The target was the CRISPR-associated protein Cas5 from Methanomicrobiales.

Target sequence: MNLLIISRPGVRIYHELRKSETAWYALRFYDPLETPIGIYISIGSLSAALSLASDLKYFIRKYGIDHFFEVKPGLFCTSAVAKSKYLTRDNASGKWPWKIYVQIDSNATINRYSTLPENGIIVVDGKTQGDYLIPVYCTEEEYVVFQYVF

Starting minibinder sequence: MTAEERNKQIIKEAYALLMARYERELAAGRVEEKTPSEIFEMGATLVREFRAASAAGKDDEFLARQRAKLRQ

Modelled complex:
């Protein structure tokens, strides 16, 4: 399972974490990977991933835009879903009814959609190295916010 | 207007009031900047509060409370 932290524009969060003795110590048992949009951390369990995100909360707020938990390859969820005691492989893998699509471009801009475009393709092509589209499971209440506000 | 449409309008207004208060508190230095996930969790909490108020028939009281919070 993995923790994805998305850097603020112009920030290399990997670099900022390496500069901090406290943050780098929190990462001592993990193999963090710098990506074009931030940092990707392989973690053995969901509870360890939640604990690490808590330990890094200051750095995520200061240097990051957002973070998501990859519970299965290509399947992400919000922190609220990750904390849910009902999160299971089956629930996370396709039975979870509330999902958004998060687009992250090379400028670290995050756009959220309740549905994909009709042809399933984002018109803004990720021809550059920065464009990502990930499905993110969210709580019903988070989904209502996306549906009613955005 | 359907009940769903009315609920959307109430939630949309309540969320705008919540964000206006957050921005005021941020500008005053009384709170720290929140991540998008933390902001969406604030919105999710607001939706839960609305649903509880709506189940009790208190939609107008809910919205009045949100307006009052912005004035403080």
């Amino acid at each position: 399972m993995n923790l994805l932290i998305i850097s603020r524009p112009g920030v290399r969060i990997y670099h900022e974490l390496r500069k901090s003795e406290t943050a780098w110590y929190a990462l001592r048992f993990y193999d963090p990977l710098e990506t074009p949009i931030g940092i990707y951390i392989s973690i053995g369990s969901l509870s360890a991933a939640l604990s690490l995100a808590s330990d890094l909360k200051y750095f995520i707020r200061k240097y990051g835009i957002d973070h998501f938990f990859e519970v299965k390859p290509g399947l992400f969820c919000t922190s609220a879903v990750a904390k849910s005691k009902y999160l299971t492989r089956d629930n996370a893998s396709g039975k979870w009814p509330w999902k958004i699509y998060v687009q992250i471009d090379s400028n670290a801009t995050i756009n959220r959609y309740s549905t994909l475009p009709e042809n399933g393709i984002i018109v803004v092509d990720g021809k550059t190295q920065g464009d990502y589209l990930i499905p993110v499971y969210c709580t019903e209440e988070e989904y209502v916010v996306f549906q009613y506000v955005f | 207007m359907t009940a769903e449409e009315r609920n959307k309008q109430i939630i949309k207004e309540a969320y705008a009031l919540l964000m206006a208060r957050y921005e005021r508190e941020l500008a005053a230095g009384r709170v720290e900047e929140k991540t998008p996930s933390e902001i969406f969790e604030m919105g999710a909490t607001l939706v839960r509060e609305f649903r509880a108020a709506s189940a009790a028939g208190k939609d107008d009281e809910f919205l009045a409370r949100q307006r009052a919070k912005l004035r403080q």

All structures and binding effects described here came from computation, and none was measured.

The first design made the mutation V47Y in the binder's second helix, where valine had rested against target E141 and V144. Binding with V47Y was predicted to worsen. The variant could not be placed on the target with confidence, so its contacts were unknown. An aromatic ring may have been too bulky for the space valine filled.

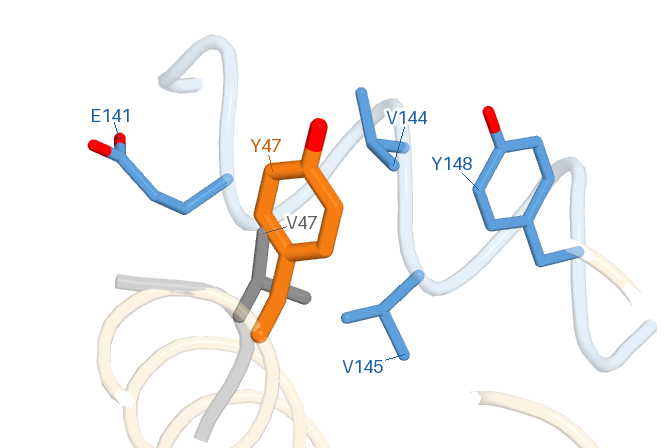
V47Y near target E141, V144, V145 and Y148, with the old side chain gray, the new one orange and target residues blue. Each close-up shows one of several predicted models, with close polar atoms joined by dashes; the description keeps to bonds found in a majority of the models.

V47S replaced the same valine, and its packing on target E141 and V144, with a small polar residue. With the starting design as the baseline, V47S lowered predicted affinity. No reliable complex emerged. Serine probably offered too little nonpolar surface to cover target V144.

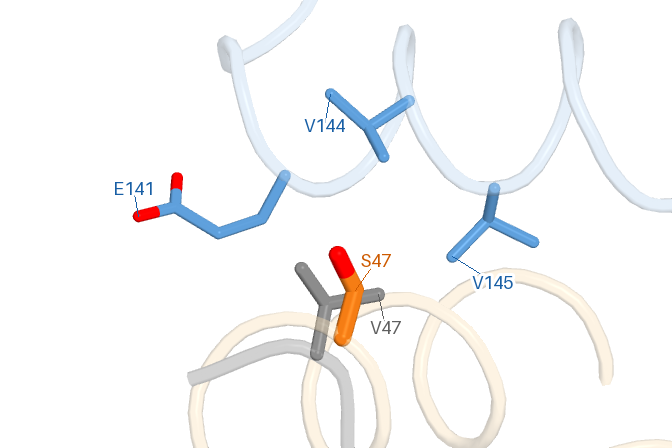
V47S with target E141, V144 and V145.

A44R changed a second-helix alanine that lay against target E141 and E142. The binder with A44R was expected to bind less avidly than the baseline. Its position on the target was uncertain. Arginine beside glutamates looks attractive, but there may have been room for little more than a methyl group.

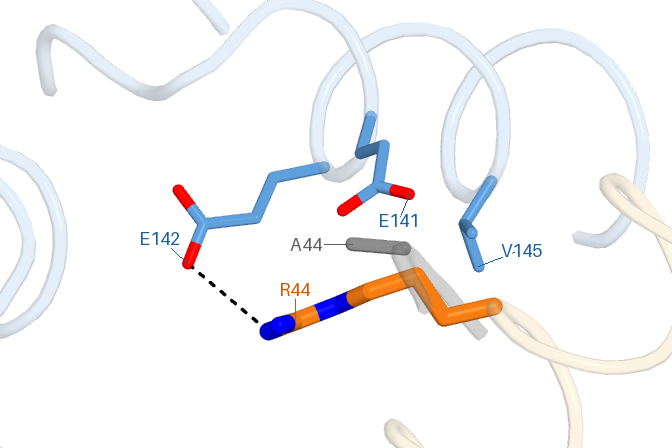
A44R with target E141, E142 and V145.

E38L removed a second-helix glutamate that formed a salt bridge with target R61. The thing to know about E38L is that it weakened the modelled interaction. No dependable binding mode was found, perhaps because leucine could not pair with the arginine's charge.

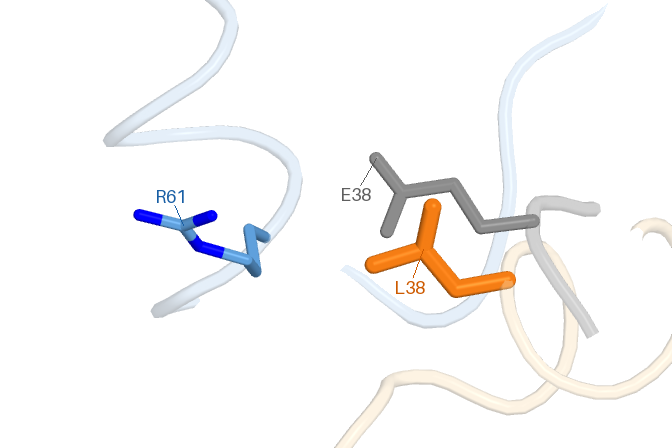
E38L with target R61.

V47N returned to the valine against target E141 and V144. The modelled interface after V47N was plausibly less stable, and its geometry was unresolved. Asparagine is close to valine in size but polar. Together with tyrosine and serine, it suggested that this site preferred a compact, nonpolar side chain.

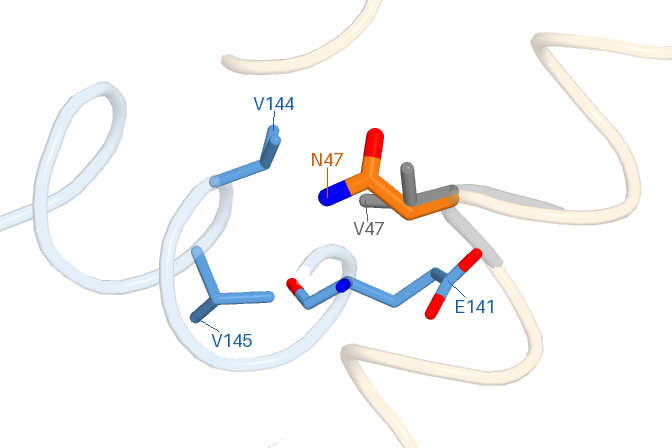
V47N laid onto the earlier design's pose, with target E141, V144 and V145.

K8R altered a lysine in the binder's first helix that leaned on target Y148. It seemed from the prediction that this variant bound about as strongly as the baseline. Arginine also lay against Y148, presumably because it offered a similar long, positively charged chain. The mutation was not kept.

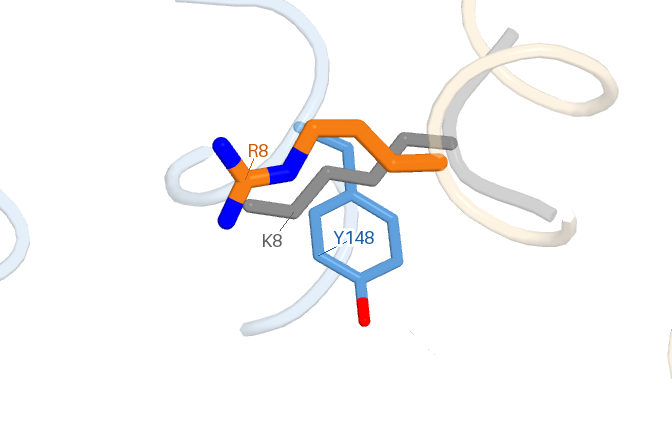
Binder K8R with target Y148.

K8F put an aromatic ring in place of that lysine beside target Y148. Binding with K8F was predicted to weaken, and no trustworthy arrangement of the complex appeared. Since arginine had been tolerated, the position may have needed flexibility or positive charge, both of which phenylalanine lacks.

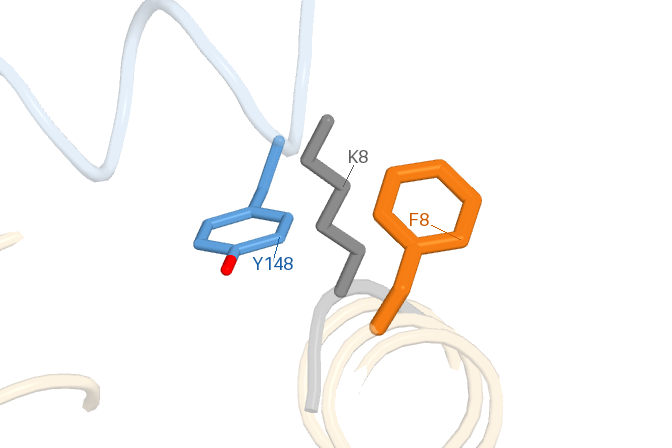
Binder K8F with target Y148.

Y22F removed the hydroxyl from a first-helix tyrosine that had no lasting contact with the target. Relative to the baseline, Y22F raised predicted affinity. Phenylalanine made no lasting contact either, and the only new neighboring pair was binder K34 and target R61, which carry like charges. The contacts did not explain the gain. Y22F became the baseline.

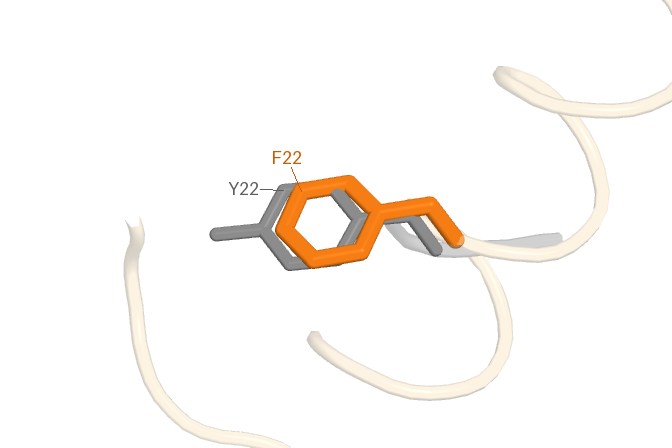
Y22F, with no target residue near enough to draw.

E38M again replaced the glutamate paired with target R61. The binder with E38M was expected to bind less avidly than the baseline, and it could not be positioned reliably. Flexible methionine and branched leucine had both fared worse, which pointed to the missing negative charge as the likely cause.

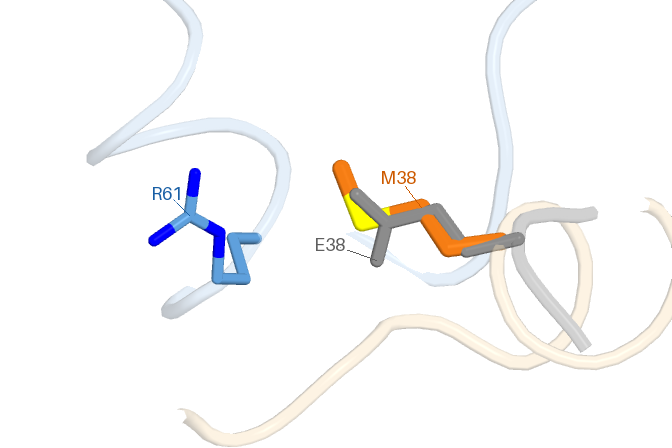
E38M with target R61.

K8R was then tried on the Y22F baseline, where the lysine still touched target Y148. The point about K8R was that it left the predicted strength of the interaction about the same. Arginine kept the Y148 contact and added a hydrogen bond to the backbone of target Q147. That bond apparently brought little net benefit, and lysine stayed.

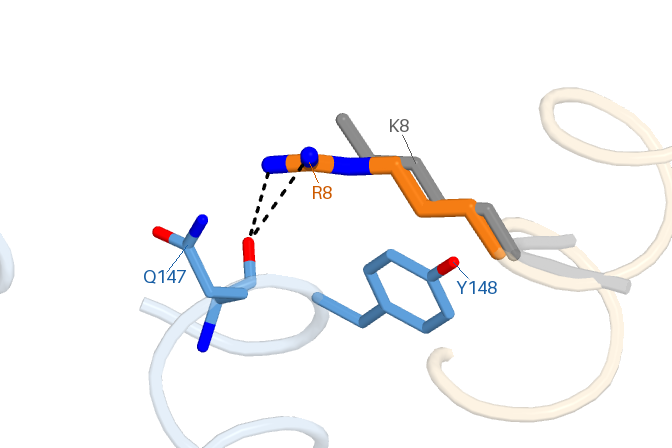
Binder K8R with target Q147 and Y148.

E33K reversed a charge in the loop between the binder's helices, where glutamate had formed a salt bridge with target R8. The modelled interface after E33K was plausibly more stable. Lysine now sat near the like charge of target R8, which by itself should be unfavorable. However, binder K12 gained packing on target Y148, binder E32 on target Y58, and binder T35 on target D66. A better overall fit may have outweighed the lost bridge. E33K joined Y22F in the baseline.

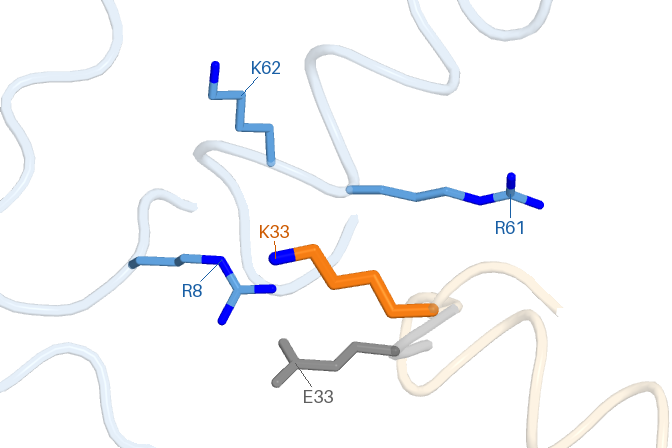
E33K with target R8, R61 and K62.

V31P changed a loop valine that had no persistent target contact. The V31P variant seemed, as modelled, to bind less strongly than the baseline. Proline made no persistent contact either, and binder T35 lost its packing on target R61. Proline restricts the backbone, so it may have bent the loop away from a useful shape.

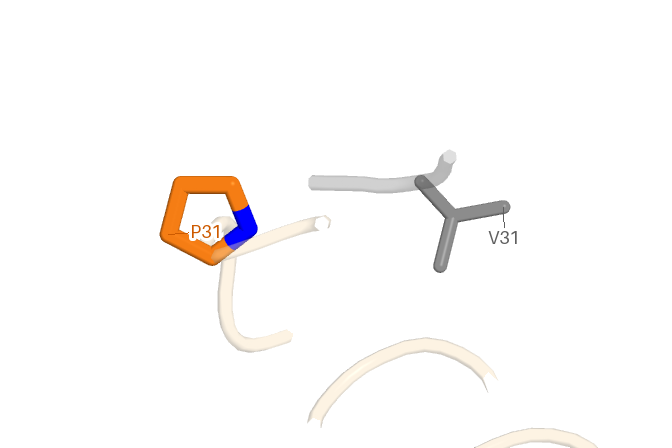
V31P, with the old binder laid onto the new pose and no target residue near enough to draw.

E4D shortened a first-helix glutamate that only grazed target Y148. Predicted binding with E4D held roughly steady. Aspartate had no consistent contact. Binder P36 and F40 gained packing on target Y113, while F40 left target R112. These shifts may have offset one another, and the mutation was not adopted.

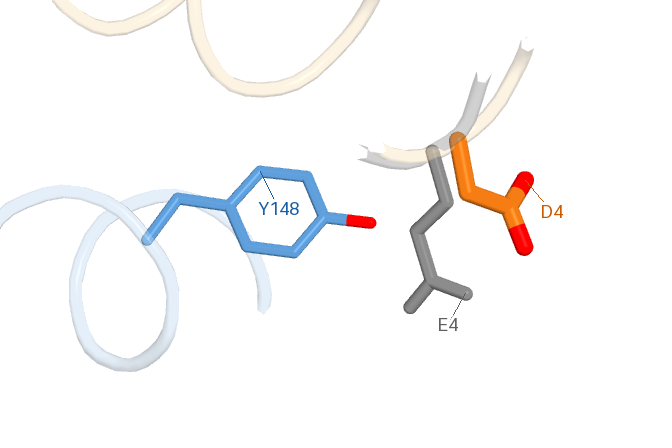
E4D with target Y148.

E32A trimmed a loop glutamate that lay against target Y58 and formed a salt bridge with target R61. Against the baseline, E32A lowered computed affinity. Alanine merely brushed R61, so the loss of both packing and charge pairing was the likely reason.

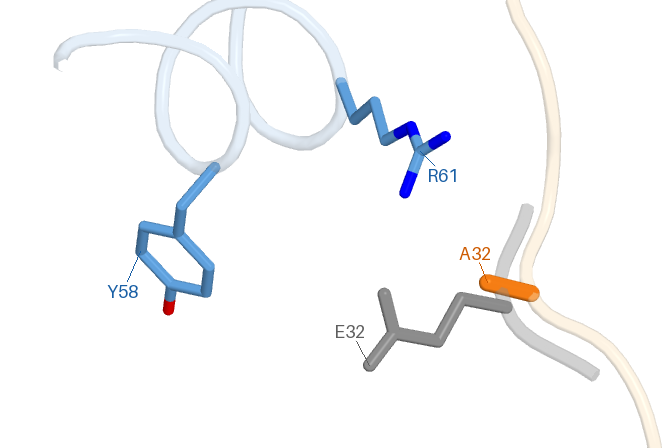
E32A with target Y58 and R61.

E32R gave the opposite charge to that same partner of target Y58 and R61. The binder with E32R was expected to bind far less avidly than the baseline. No convincing complex was obtained. Alanine had only removed an attraction, whereas arginine probably added repulsion from R61, which would account for the larger penalty.

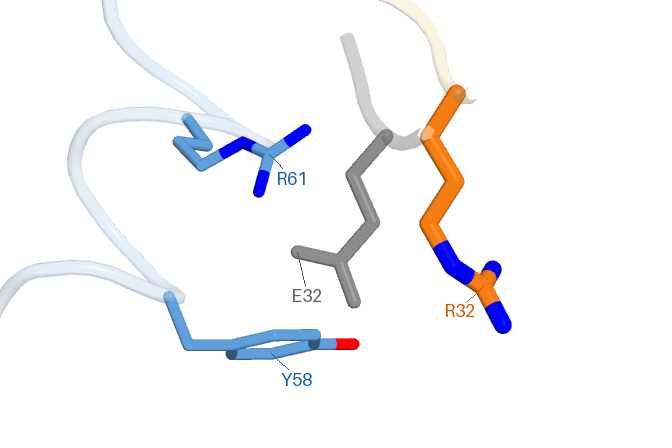
E32R with target Y58 and R61.

E41R replaced a second-helix glutamate that sat close to the like charge of target E142. The notable thing about E41R was that it greatly weakened the predicted interaction. The binder's placement became uncertain, and the earlier contacts offered no explanation, since the mutation should have relieved a repulsion. Arginine's bulk may have been a problem, or the glutamate may have supported the binder's own structure.

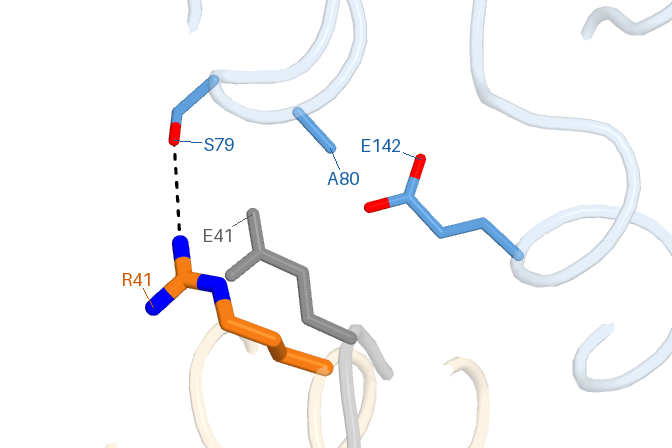
E41R with target S79, A80 and E142.

N7F changed a first-helix asparagine that had no regular contact with the target. The modelled interface after N7F was plausibly far more stable. Phenylalanine packed on target Y148, and binder E4 gained a hydrogen bond to that tyrosine. Binder L26 settled against target R8, which also formed a hydrogen bond with the backbone of binder R30. Meanwhile, binder K12, Y15 and E32 lost their packing on target Y148, V145 and Y58, respectively. The new aromatic contact probably anchored the first helix and shifted the binder into a better fit. N7F was carried into the baseline.

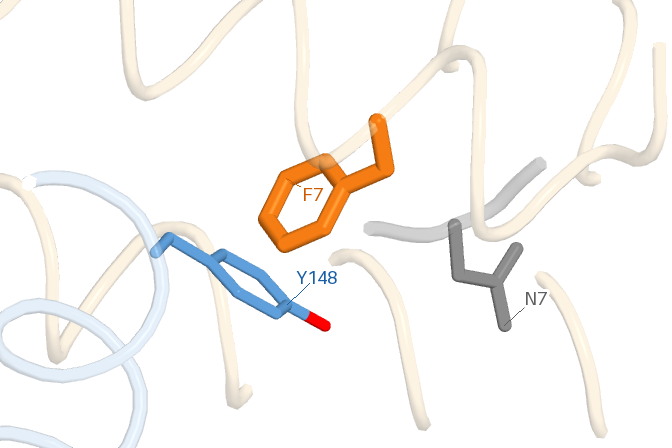
N7F with target Y148, the old binder laid onto the new pose.

R30E reversed the charge of the loop arginine whose backbone was hydrogen-bonded to target R8. It seemed from the prediction that the R30E variant bound far less strongly than the baseline. Glutamate made no sustained contact. Binder L26 came away from target R8, and binder E4 and I11 lost their contacts with target Y148. Binder E32 gained a salt bridge with target R61, but binder K33 and K34 now lay near the like charges of target R8 and R61, respectively. Although the original bond used the backbone, the arginine side chain may have helped hold the loop in shape.

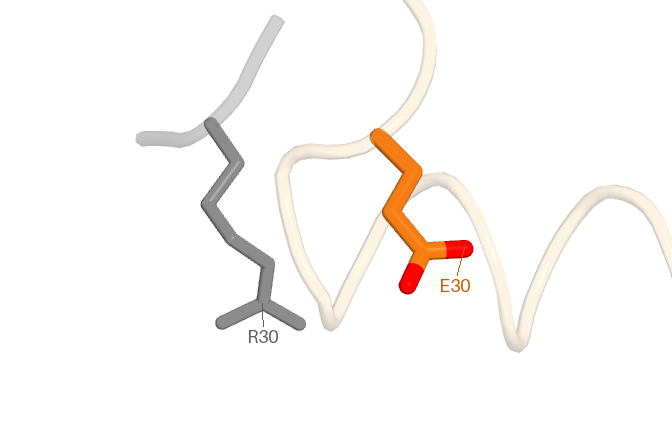
R30E, with the old binder laid onto the new pose and no target residue near enough to draw.

The best design overall combined Y22F, E33K and N7F. Its modelled interface was confident, and it was predicted to bind far better than the starting design.

Final minibinder sequence: MTAEERFKQIIKEAYALLMARFERELAAGRVEKKTPSEIFEMGATLVREFRAASAAGKDDEFLARQRAKLRQ

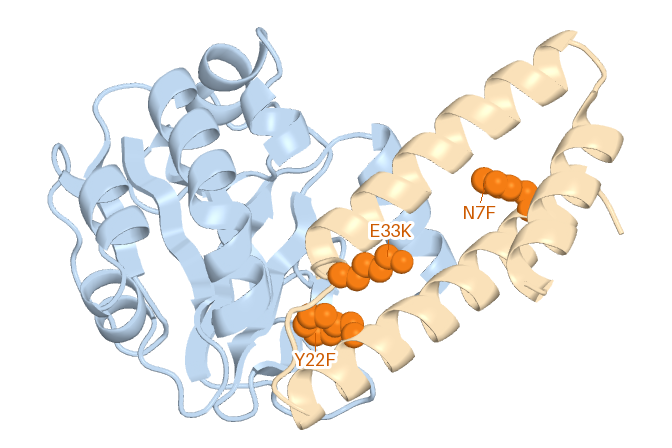
The whole final complex, with the target pale blue, the binder pale orange and side chains differing from the start as orange spheres.

Taken together, the predictions favored covering the target's hydrophobic C-terminal region. Target Y148 was surrounded by an aromatic ring at binder position 7, the long basic chain at position 8, nonpolar I11 and a hydrogen bond from E4. Binder Y15 and F40, neither of which was varied, lay on target V149 and F150, with F40 also covering V145 and F146. Against target E141, E142 and V144, the predictions favored small nonpolar residues, namely alanine at binder position 44 and valine at 47. Beside them, binder R48 packed on target E141 and binder R51 paired with target E140.

Around the target's arginines, the predictions favored glutamate at binder positions 32 and 38. In the final model, E38 paired with target R61, while E32 packed on R61 and paired with target R8. The backbones of binder R30, E32 and K33 supplied hydrogen bonds to these arginines, binder V31 rested on target Y58, R61 and K62, and binder T35 and S37 bonded to target D66. Phenylalanine at binder position 22 and lysine at 33 were also preferred, probably for indirect reasons.

The changes to avoid in the binder, according to the predictions, were bulky or polar residues at 47, phenylalanine at 8, proline at 31, and loss of the negative charge at 32 or 38. They also disfavored A44R, E41R and R30E, each of which looked like a sensible match to a nearby target charge.